Scientist: The starting design is a 69-residue minibinder against CMP-N-acetylneuraminic acid synthetase.

Target sequence: MILGVIPARGGSKGLPRKNLRILCGKPLIAWTIEAARQSKLLDRYVVSTEDPEIAEVARKYGAEVIIRPPELAKDETPTLAVLQHVLKEIPEADVVVLLQPTSPIRDPGLIDYCIKRFLDTGADSLATGFICKYVEYASPEMRKQQLRRQDIKGFFYDDGNVYVMKADLVRKGDRYGEKIERVILDKEQNIDIDDEFDFWLAEQVLKKRLGQPE

Starting binder: SEERLRRAEAALRANRATFEEKLARIRERMRRAAEAGDEDEYLDAARMEIVLYNRKAEKADILYEIFLN

This is the structural model for those sequences.
Amino acid sequence: MILGVIPARGGSKGLPRKNLRILCGKPLIAWTIEAARQSKLLDRYVVSTEDPEIAEVARKYGAEVIIRPPELAKDETPTLAVLQHVLKEIPEADVVVLLQPTSPIRDPGLIDYCIKRFLDTGADSLATGFICKYVEYASPEMRKQQLRRQDIKGFFYDDGNVYVMKADLVRKGDRYGEKIERVILDKEQNIDIDDEFDFWLAEQVLKKRLGQPE
Amino acid sequence: SEERLRRAEAALRANRATFEEKLARIRERMRRAAEAGDEDEYLDAARMEIVLYNRKAEKADILYEIFLN
Repeated sequence: MILGVIPARGGSKGLPRKNLRILCGKPLIAWTIEAARQSKLLDRYVVSTEDPEIAEVARKYGAEVIIRPPELAKDETPTLAVLQHVLKEIPEADVVVLLQPTSPIRDPGLIDYCIKRFLDTGADSLATGFICKYVEYASPEMRKQQLRRQDIKGFFYDDGNVYVMKADLVRKGDRYGEKIERVILDKEQNIDIDDEFDFWLAEQVLKKRLGQPE
Repeated sequence: SEERLRRAEAALRANRATFEEKLARIRERMRRAAEAGDEDEYLDAARMEIVLYNRKAEKADILYEIFLN
């Protein structure tokens, strides 16, 4: 059973009530709920929250809600603990798909693409992200190799948009496992809403995408 | 159009202030790690600075493409 999990706590420091803030006519969280609803490979999806208002909005948009204990809704609460709480409530899950509401930009079919790639490769975990290639000018690395920007290898950084994991690894406290699959997304989908600028930028991107019918 | 420009300018000012605040926090982490001889914490903070610049560059590219279209 492939389970989608949308974590949404009521508190946020960068943008008050971020998950409920209206983005292009819908609450921020609604974009992620609707993406999960459009998935053909998710067998079930849930919103995890402690907040009664978020729970009400999530249900309005068709999501099942799992109420989490308030001690799992603190700023320092690891995402892994939230996932483990959901898996105790839904022990039949074999695969967990983490969908963060702060990544509201997803191409049609992205969730299913990530699930299919996870299954086809036999991965233990998968994350979407981008390659970071910034190296400080005249750093020891650049001096040794006399690298040009296009020659810098870089490193992968997860963008928060989609994660796929074996549920048994999550139950054991491991999000990663041994075989890790990585999916590179375009820069628009890398948007992770943390502040007013991110929210405004996501709004501009969504307006562009919605105003361009096929 | 005039209102759209005003909103964009306000958003850019807010972004610069927020970026500088995040960068200052990362550099303070690096300074403390260096003083403590904590190499792992120093490298973790250095990687986060690289990520911050890469995300800033991506957002700038998106913004530029929006204004050109």

How does it sit?

Colleague: Every structure and outcome here is a model's prediction, with no experiment behind it. The binder's second helix supplies most of the interface. Its I50 and V51 lie against a target patch around Y134, F155 and Y157, its N54 and R55 hydrogen-bond to target backbone, and its I62 and L63 reach the target's L201 and W200, respectively. From the first helix, binder N15 meets target F197, and binder K22 forms salt bridges with target D194 and D195.

Scientist: What does R47K/I50M do?

Colleague: By the model, this mutant is less likely to bind. Binder residue 47 still touches target F155, and M50 keeps the isoleucine's contacts with target Y134 and F155 while adding V135. Those contacts don't explain the decline. The starting design remains the parent sequence.

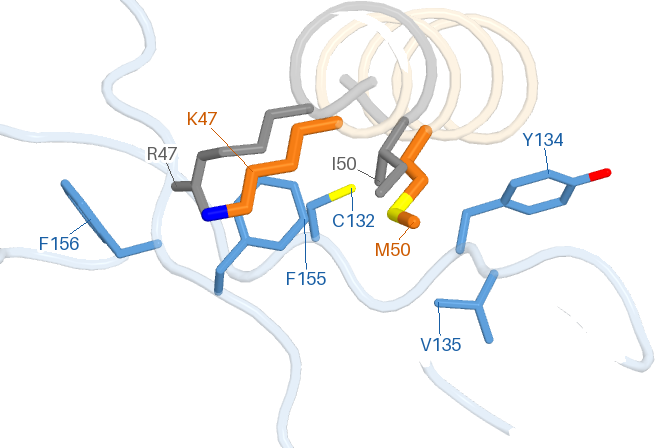
R47K/I50M near target Y134, V135 and F155, with old side chains gray, new ones orange and target residues blue. Only one of the repeated predictions is pictured each time, with dashes for its possible hydrogen bonds; some don't hold up in repeat predictions, and the text doesn't count them.

Scientist: And R7N/N15Y/I62Y?

Colleague: Predicted binding becomes far less likely, and the model cannot place the binder reliably. In the parent, R7 has no steady partner, N15 touches target F197, and I62 nestles among target K187, E188, I191 and L201. Tyrosine may be too bulky at either contact site.

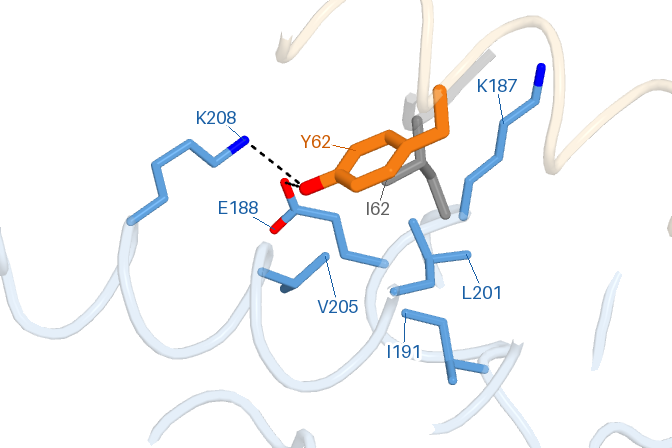
I62Y beside target K187, E188, I191 and L201.

Scientist: How about L12G/R55F?

Colleague: The model finds it much less likely to bind, with no dependable arrangement. Phenylalanine cannot make the hydrogen bonds from binder R55 to the backbone of target D159 and N190. Binder L12 has no lasting target contact, but glycine there could loosen the helix.

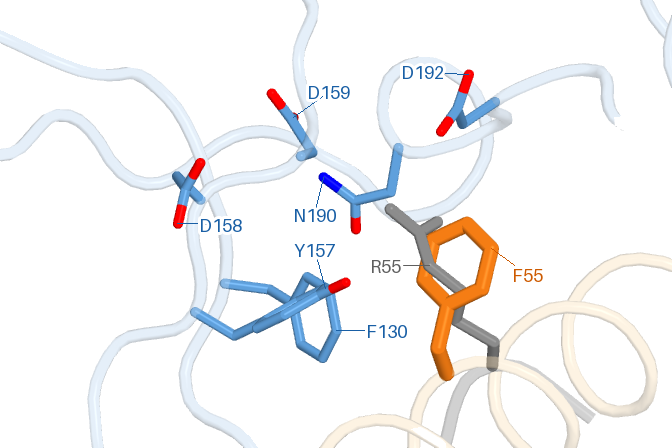
R55F near target F130, D159 and N190.

Scientist: What about R16E/E58Q?

Colleague: This mutant is more likely to bind, by the model, and becomes the parent sequence. Binder Q58 keeps the glutamate's contacts with target K187 and N190, adds F130, and hydrogen-bonds to N190. Target K187 switches its salt bridge from binder D61 to E65. Binder position 16 has no steady contact before or after, so the neutral amide at 58 is the likelier cause, though untested alone.

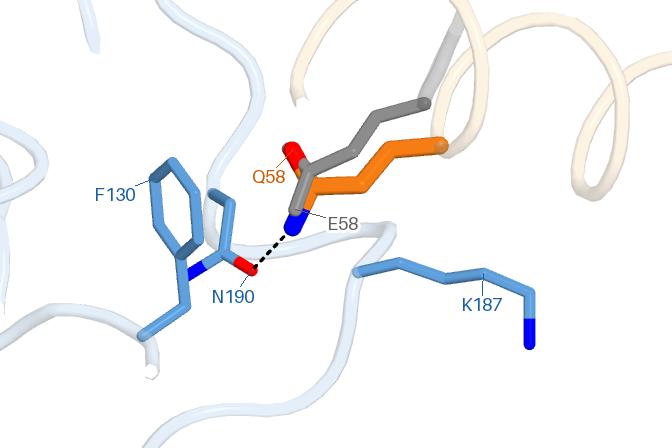
E58Q with target F130, K187 and N190.

Scientist: What happens with R55N/K59R?

Colleague: The predicted chance of binding falls sharply, and the binder's position becomes uncertain. Asparagine is probably too short to reach the target's N190 backbone as R55 does. Binder K59 lies along target F197 and L201 and pairs with D198; arginine keeps the charge but may fit that space poorly.

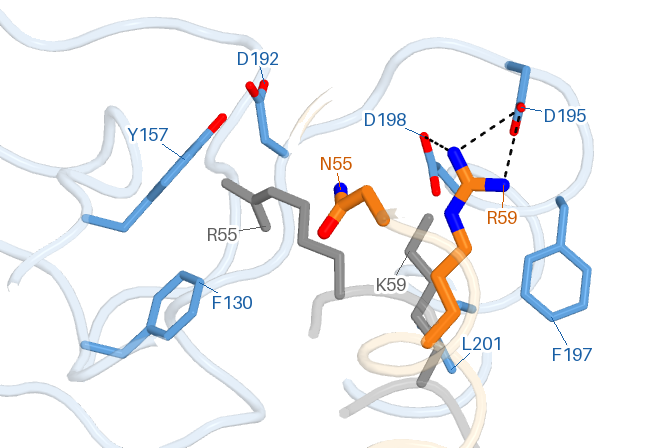
R55N/K59R near target F130, F197, D198 and L201.

Scientist: And N15L/K22R/D61S?

Colleague: The model rates it more likely to bind, so it is the new parent sequence. Binder L15 offers target F197 a hydrophobic partner in place of an amide, and binder A14 now touches that ring too. Binder R22 keeps the salt bridges to target D194 and D195 and adds D198, plausibly through its broader charged group. Binder S61 still touches target K187. Any of these substitutions could contribute.

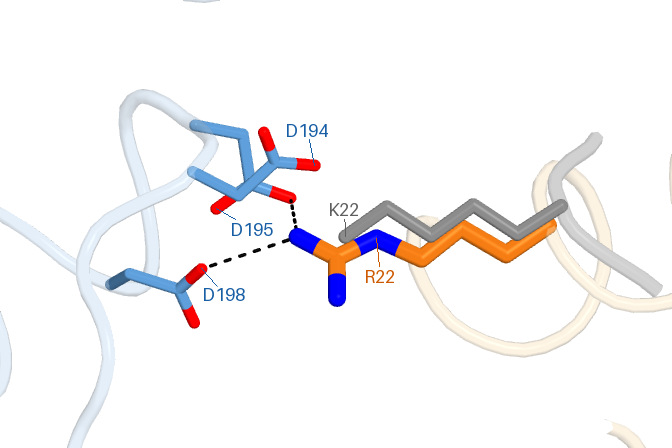
K22R with target D194, D195 and D198.

Scientist: What does L15N/Q58E give?

Colleague: A mutant far less likely to bind, by the model, and with no clear placement. It gives up the leucine against target F197 and the amide bonded to target N190. Yet the starting design docks with both N15 and E58, so their effect seems to depend on the rest of the binder.

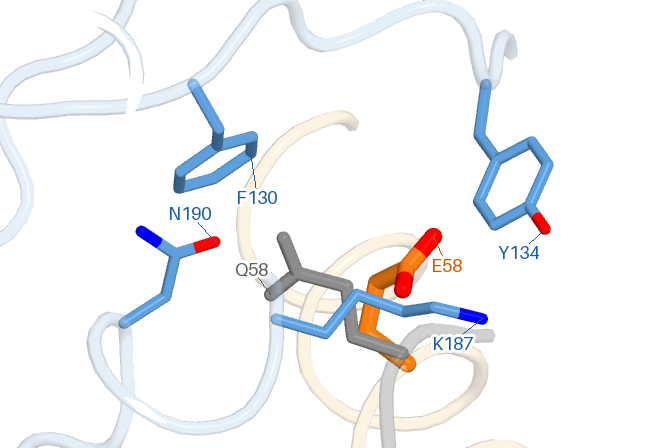
Q58E near target F130, K187 and N190.

Scientist: How does R47Q/R55M/L63N fare?

Colleague: Binding is much less likely in the prediction, which settles on no trustworthy complex. Methionine lacks the hydrogen-bond donors of binder R55. Asparagine puts a polar group where binder L63 meets target W200 and L201, and glutamine shortens the side chain lying against target F155 and Y157.

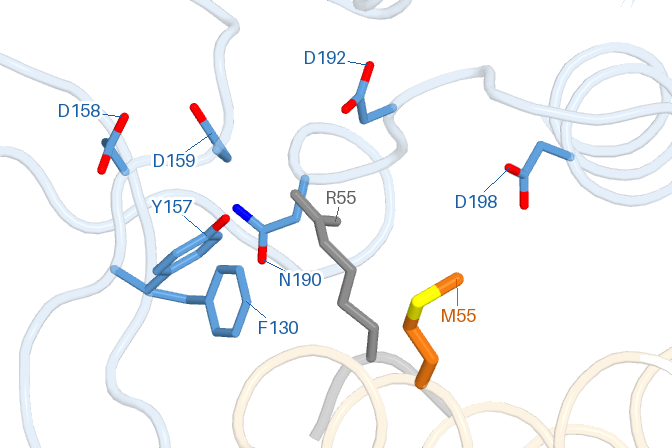
R55M, laid onto the parent's pose, near target F130, D159 and N190.

Scientist: And I50D/Q58H?

Colleague: By the model, it is far less likely to bind, and its docking is unresolved. Aspartate brings a charge to where binder I50 meets target Y134 and F155, which is probably costly. Histidine's rigid ring may also miss the bond from binder Q58 to target N190.

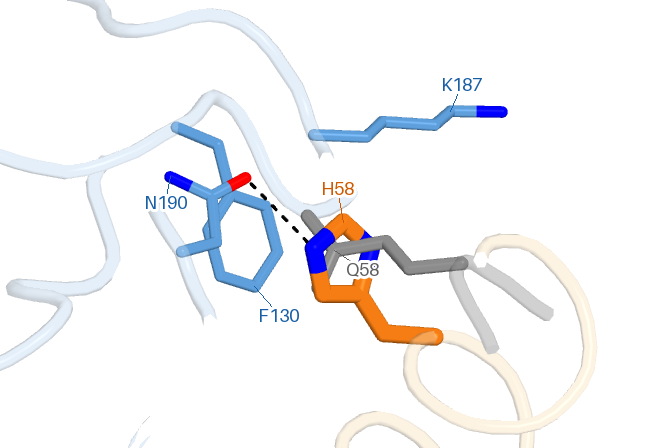
Q58H beside target F130, K187 and N190.

Scientist: What about L15I/R22L/R55Q?

Colleague: The modelled likelihood of binding drops steeply, leaving no reliable structure. Leucine cannot replace binder R22's salt bridges to the target's aspartates, and glutamine has less reach than binder R55. Isoleucine at 15 stays hydrophobic but may meet target F197 differently.

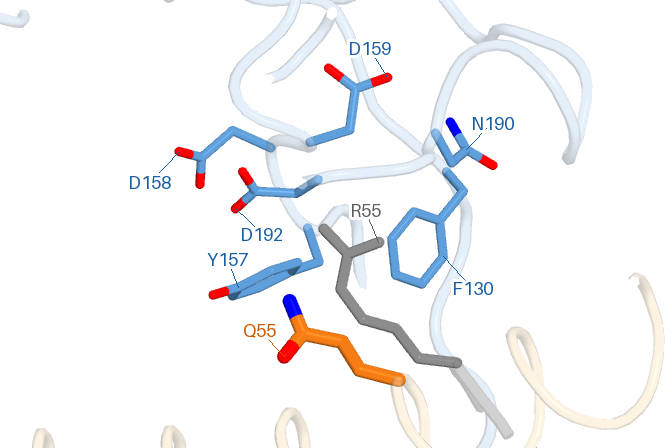
R55Q near target F130, D159 and N190.

Scientist: What comes of S61P/I66T?

Colleague: It is much less likely to bind, according to the model, which cannot fix its position. Proline at 61, beside target K187, probably disrupts the binder's main contact helix. Threonine also reduces the hydrophobic surface that binder I66 offers target Q204 and V205.

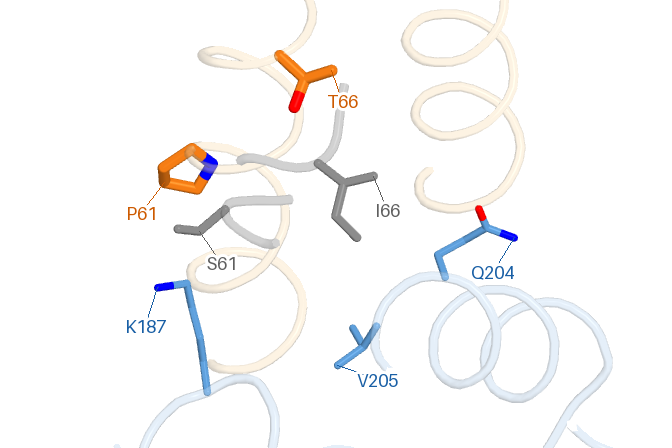
S61P/I66T, laid onto the parent's pose, with target K187, Q204 and V205.

Scientist: And V51E/L63A?

Colleague: The model makes binding far less likely and finds no convincing fit. Binder V51 sits among target C132, F155 and Y157, where glutamate would probably bury a charge. Alanine removes most of binder L63's reach toward target W200 and L201. Either change could be responsible.

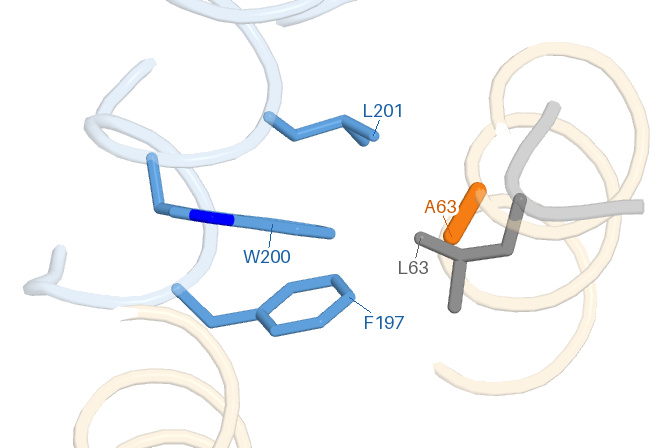
L63A near target F197, W200 and L201.

Scientist: How about I50V/N54Y?

Colleague: By the model, it is about as likely to bind as the parent sequence, which stays. Binder V50 still touches target Y134 and F155. Binder Y54 trades the asparagine's hydrogen bond to the target's K133 backbone for one to I131, and lies against F130, C132 and Y134. Nearby contacts disappear, including binder V51 with target C132, so gains and losses may cancel.

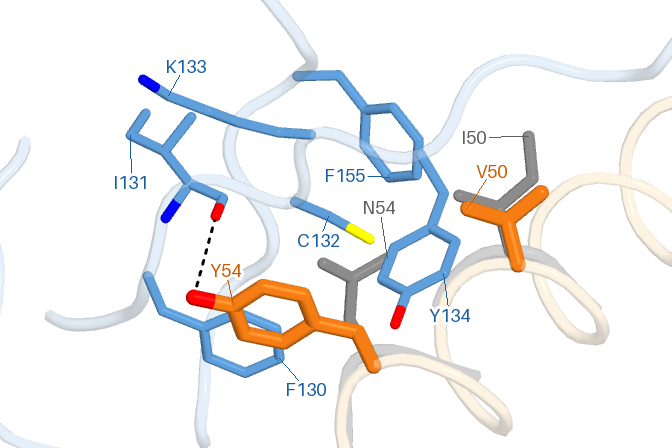
I50V/N54Y with target I131, C132, K133, Y134 and F155.

Scientist: What does A11G/T18S do?

Colleague: Binding becomes more likely, by the model, and this mutant takes over as the parent sequence. Binder T18 only grazes target D195 and F197, whereas S18 hydrogen-bonds to D195 and rests against F197. Binder G11 merely brushes target W200, which the alanine touches, while binder F67 gains target Q204. Smaller side chains may let the helices settle better.

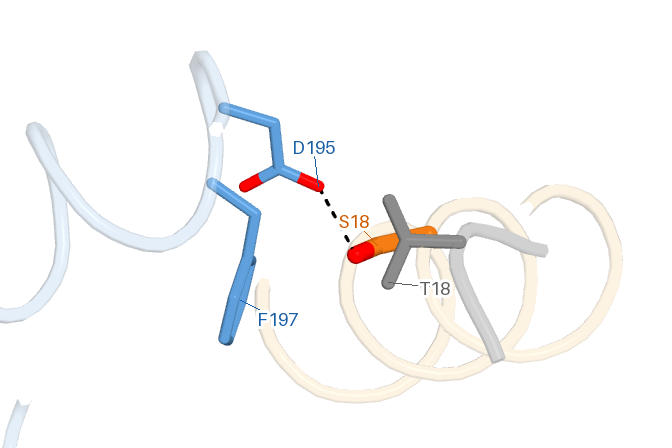
T18S with target D195 and F197.

Scientist: And G11F/R55K/I66F?

Colleague: The prediction is that it is far less likely to bind. Binder F11 reaches target W200 and F66 adds target K208, but binder F67 loses Q204. Binder K55 still touches target F130 without the arginine's bond to the N190 backbone. Positive charge alone may not suffice there, though the new rings could share the blame.

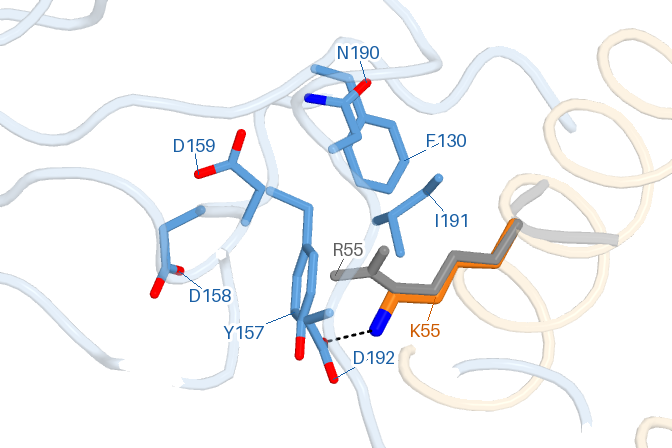
R55K near target F130, D159 and N190.

Scientist: What about R22F/N54L?

Colleague: Its chance of binding is much lower in the model. Binder F22 touches target D194 and D195 but forms no salt bridges. Binder L54 touches target F130 and C132 but loses the bond to the K133 backbone, and binder Q58 slips away from target F130 and N190. Hydrophobic contact seems a poor replacement for these polar interactions.

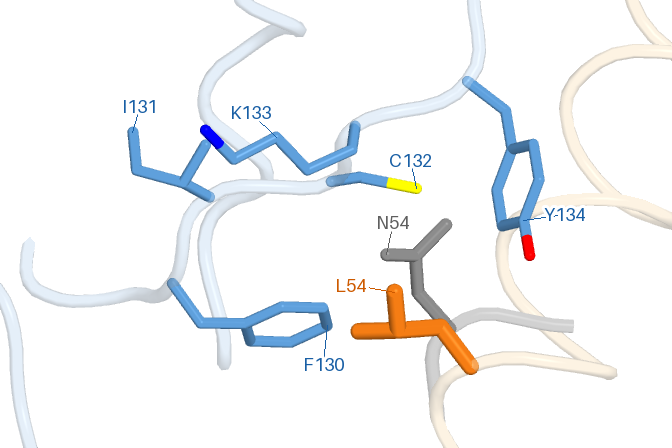
N54L beside target F130, C132 and K133.

Scientist: And Q58F/I62E?

Colleague: This mutant is far less likely to bind, by the model, with no credible binding position. Phenylalanine cannot make binder Q58's hydrogen bond to target N190. Glutamate at 62 would put a charge near the target's hydrophobic I191 and L201 and its acidic E188.

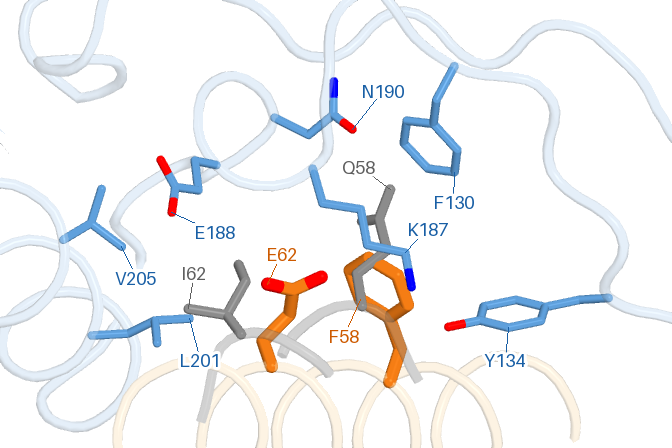
Q58F/I62E near target E188, N190 and L201.

Scientist: Which design comes out best?

Colleague: The one carrying A11G/N15L/R16E/T18S/K22R/E58Q/D61S. The model is confident in its interface and finds it far more likely to bind than the starting design.

Final binder: SEERLRRAEAGLRALEASFEERLARIRERMRRAAEAGDEDEYLDAARMEIVLYNRKAQKASILYEIFLN

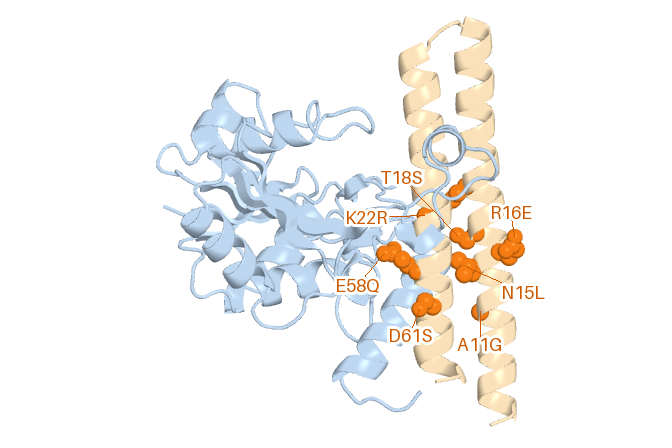
The final complex, with the target pale blue, the binder pale orange and side chains that differ from the start as orange spheres.

Scientist: So what does this target want from a binder?

Colleague: Every mutant combines substitutions, so each position's role is an inference. The predictions favor aliphatic side chains at binder 50 and 51 against the target's F155 patch, at 15 against F197, and at 62, 63 and 66 along the target helix bearing W200, L201 and V205.

They also favor well-placed polar groups on the binder: arginine at 22 and lysine at 59 for the target's aspartates, serine at 18 for D195, and glutamine at 58 for N190. Binder 54 appears to need a hydrogen bond to target backbone, from asparagine or tyrosine. Arginine at 55 looks especially worth keeping, since every mutant replacing it fares far worse.

The predictions argue against acids at binder 50, 51 and 62, small or polar residues at 63, proline within the contact helix, and trading salt bridges or hydrogen bonds for hydrophobic bulk.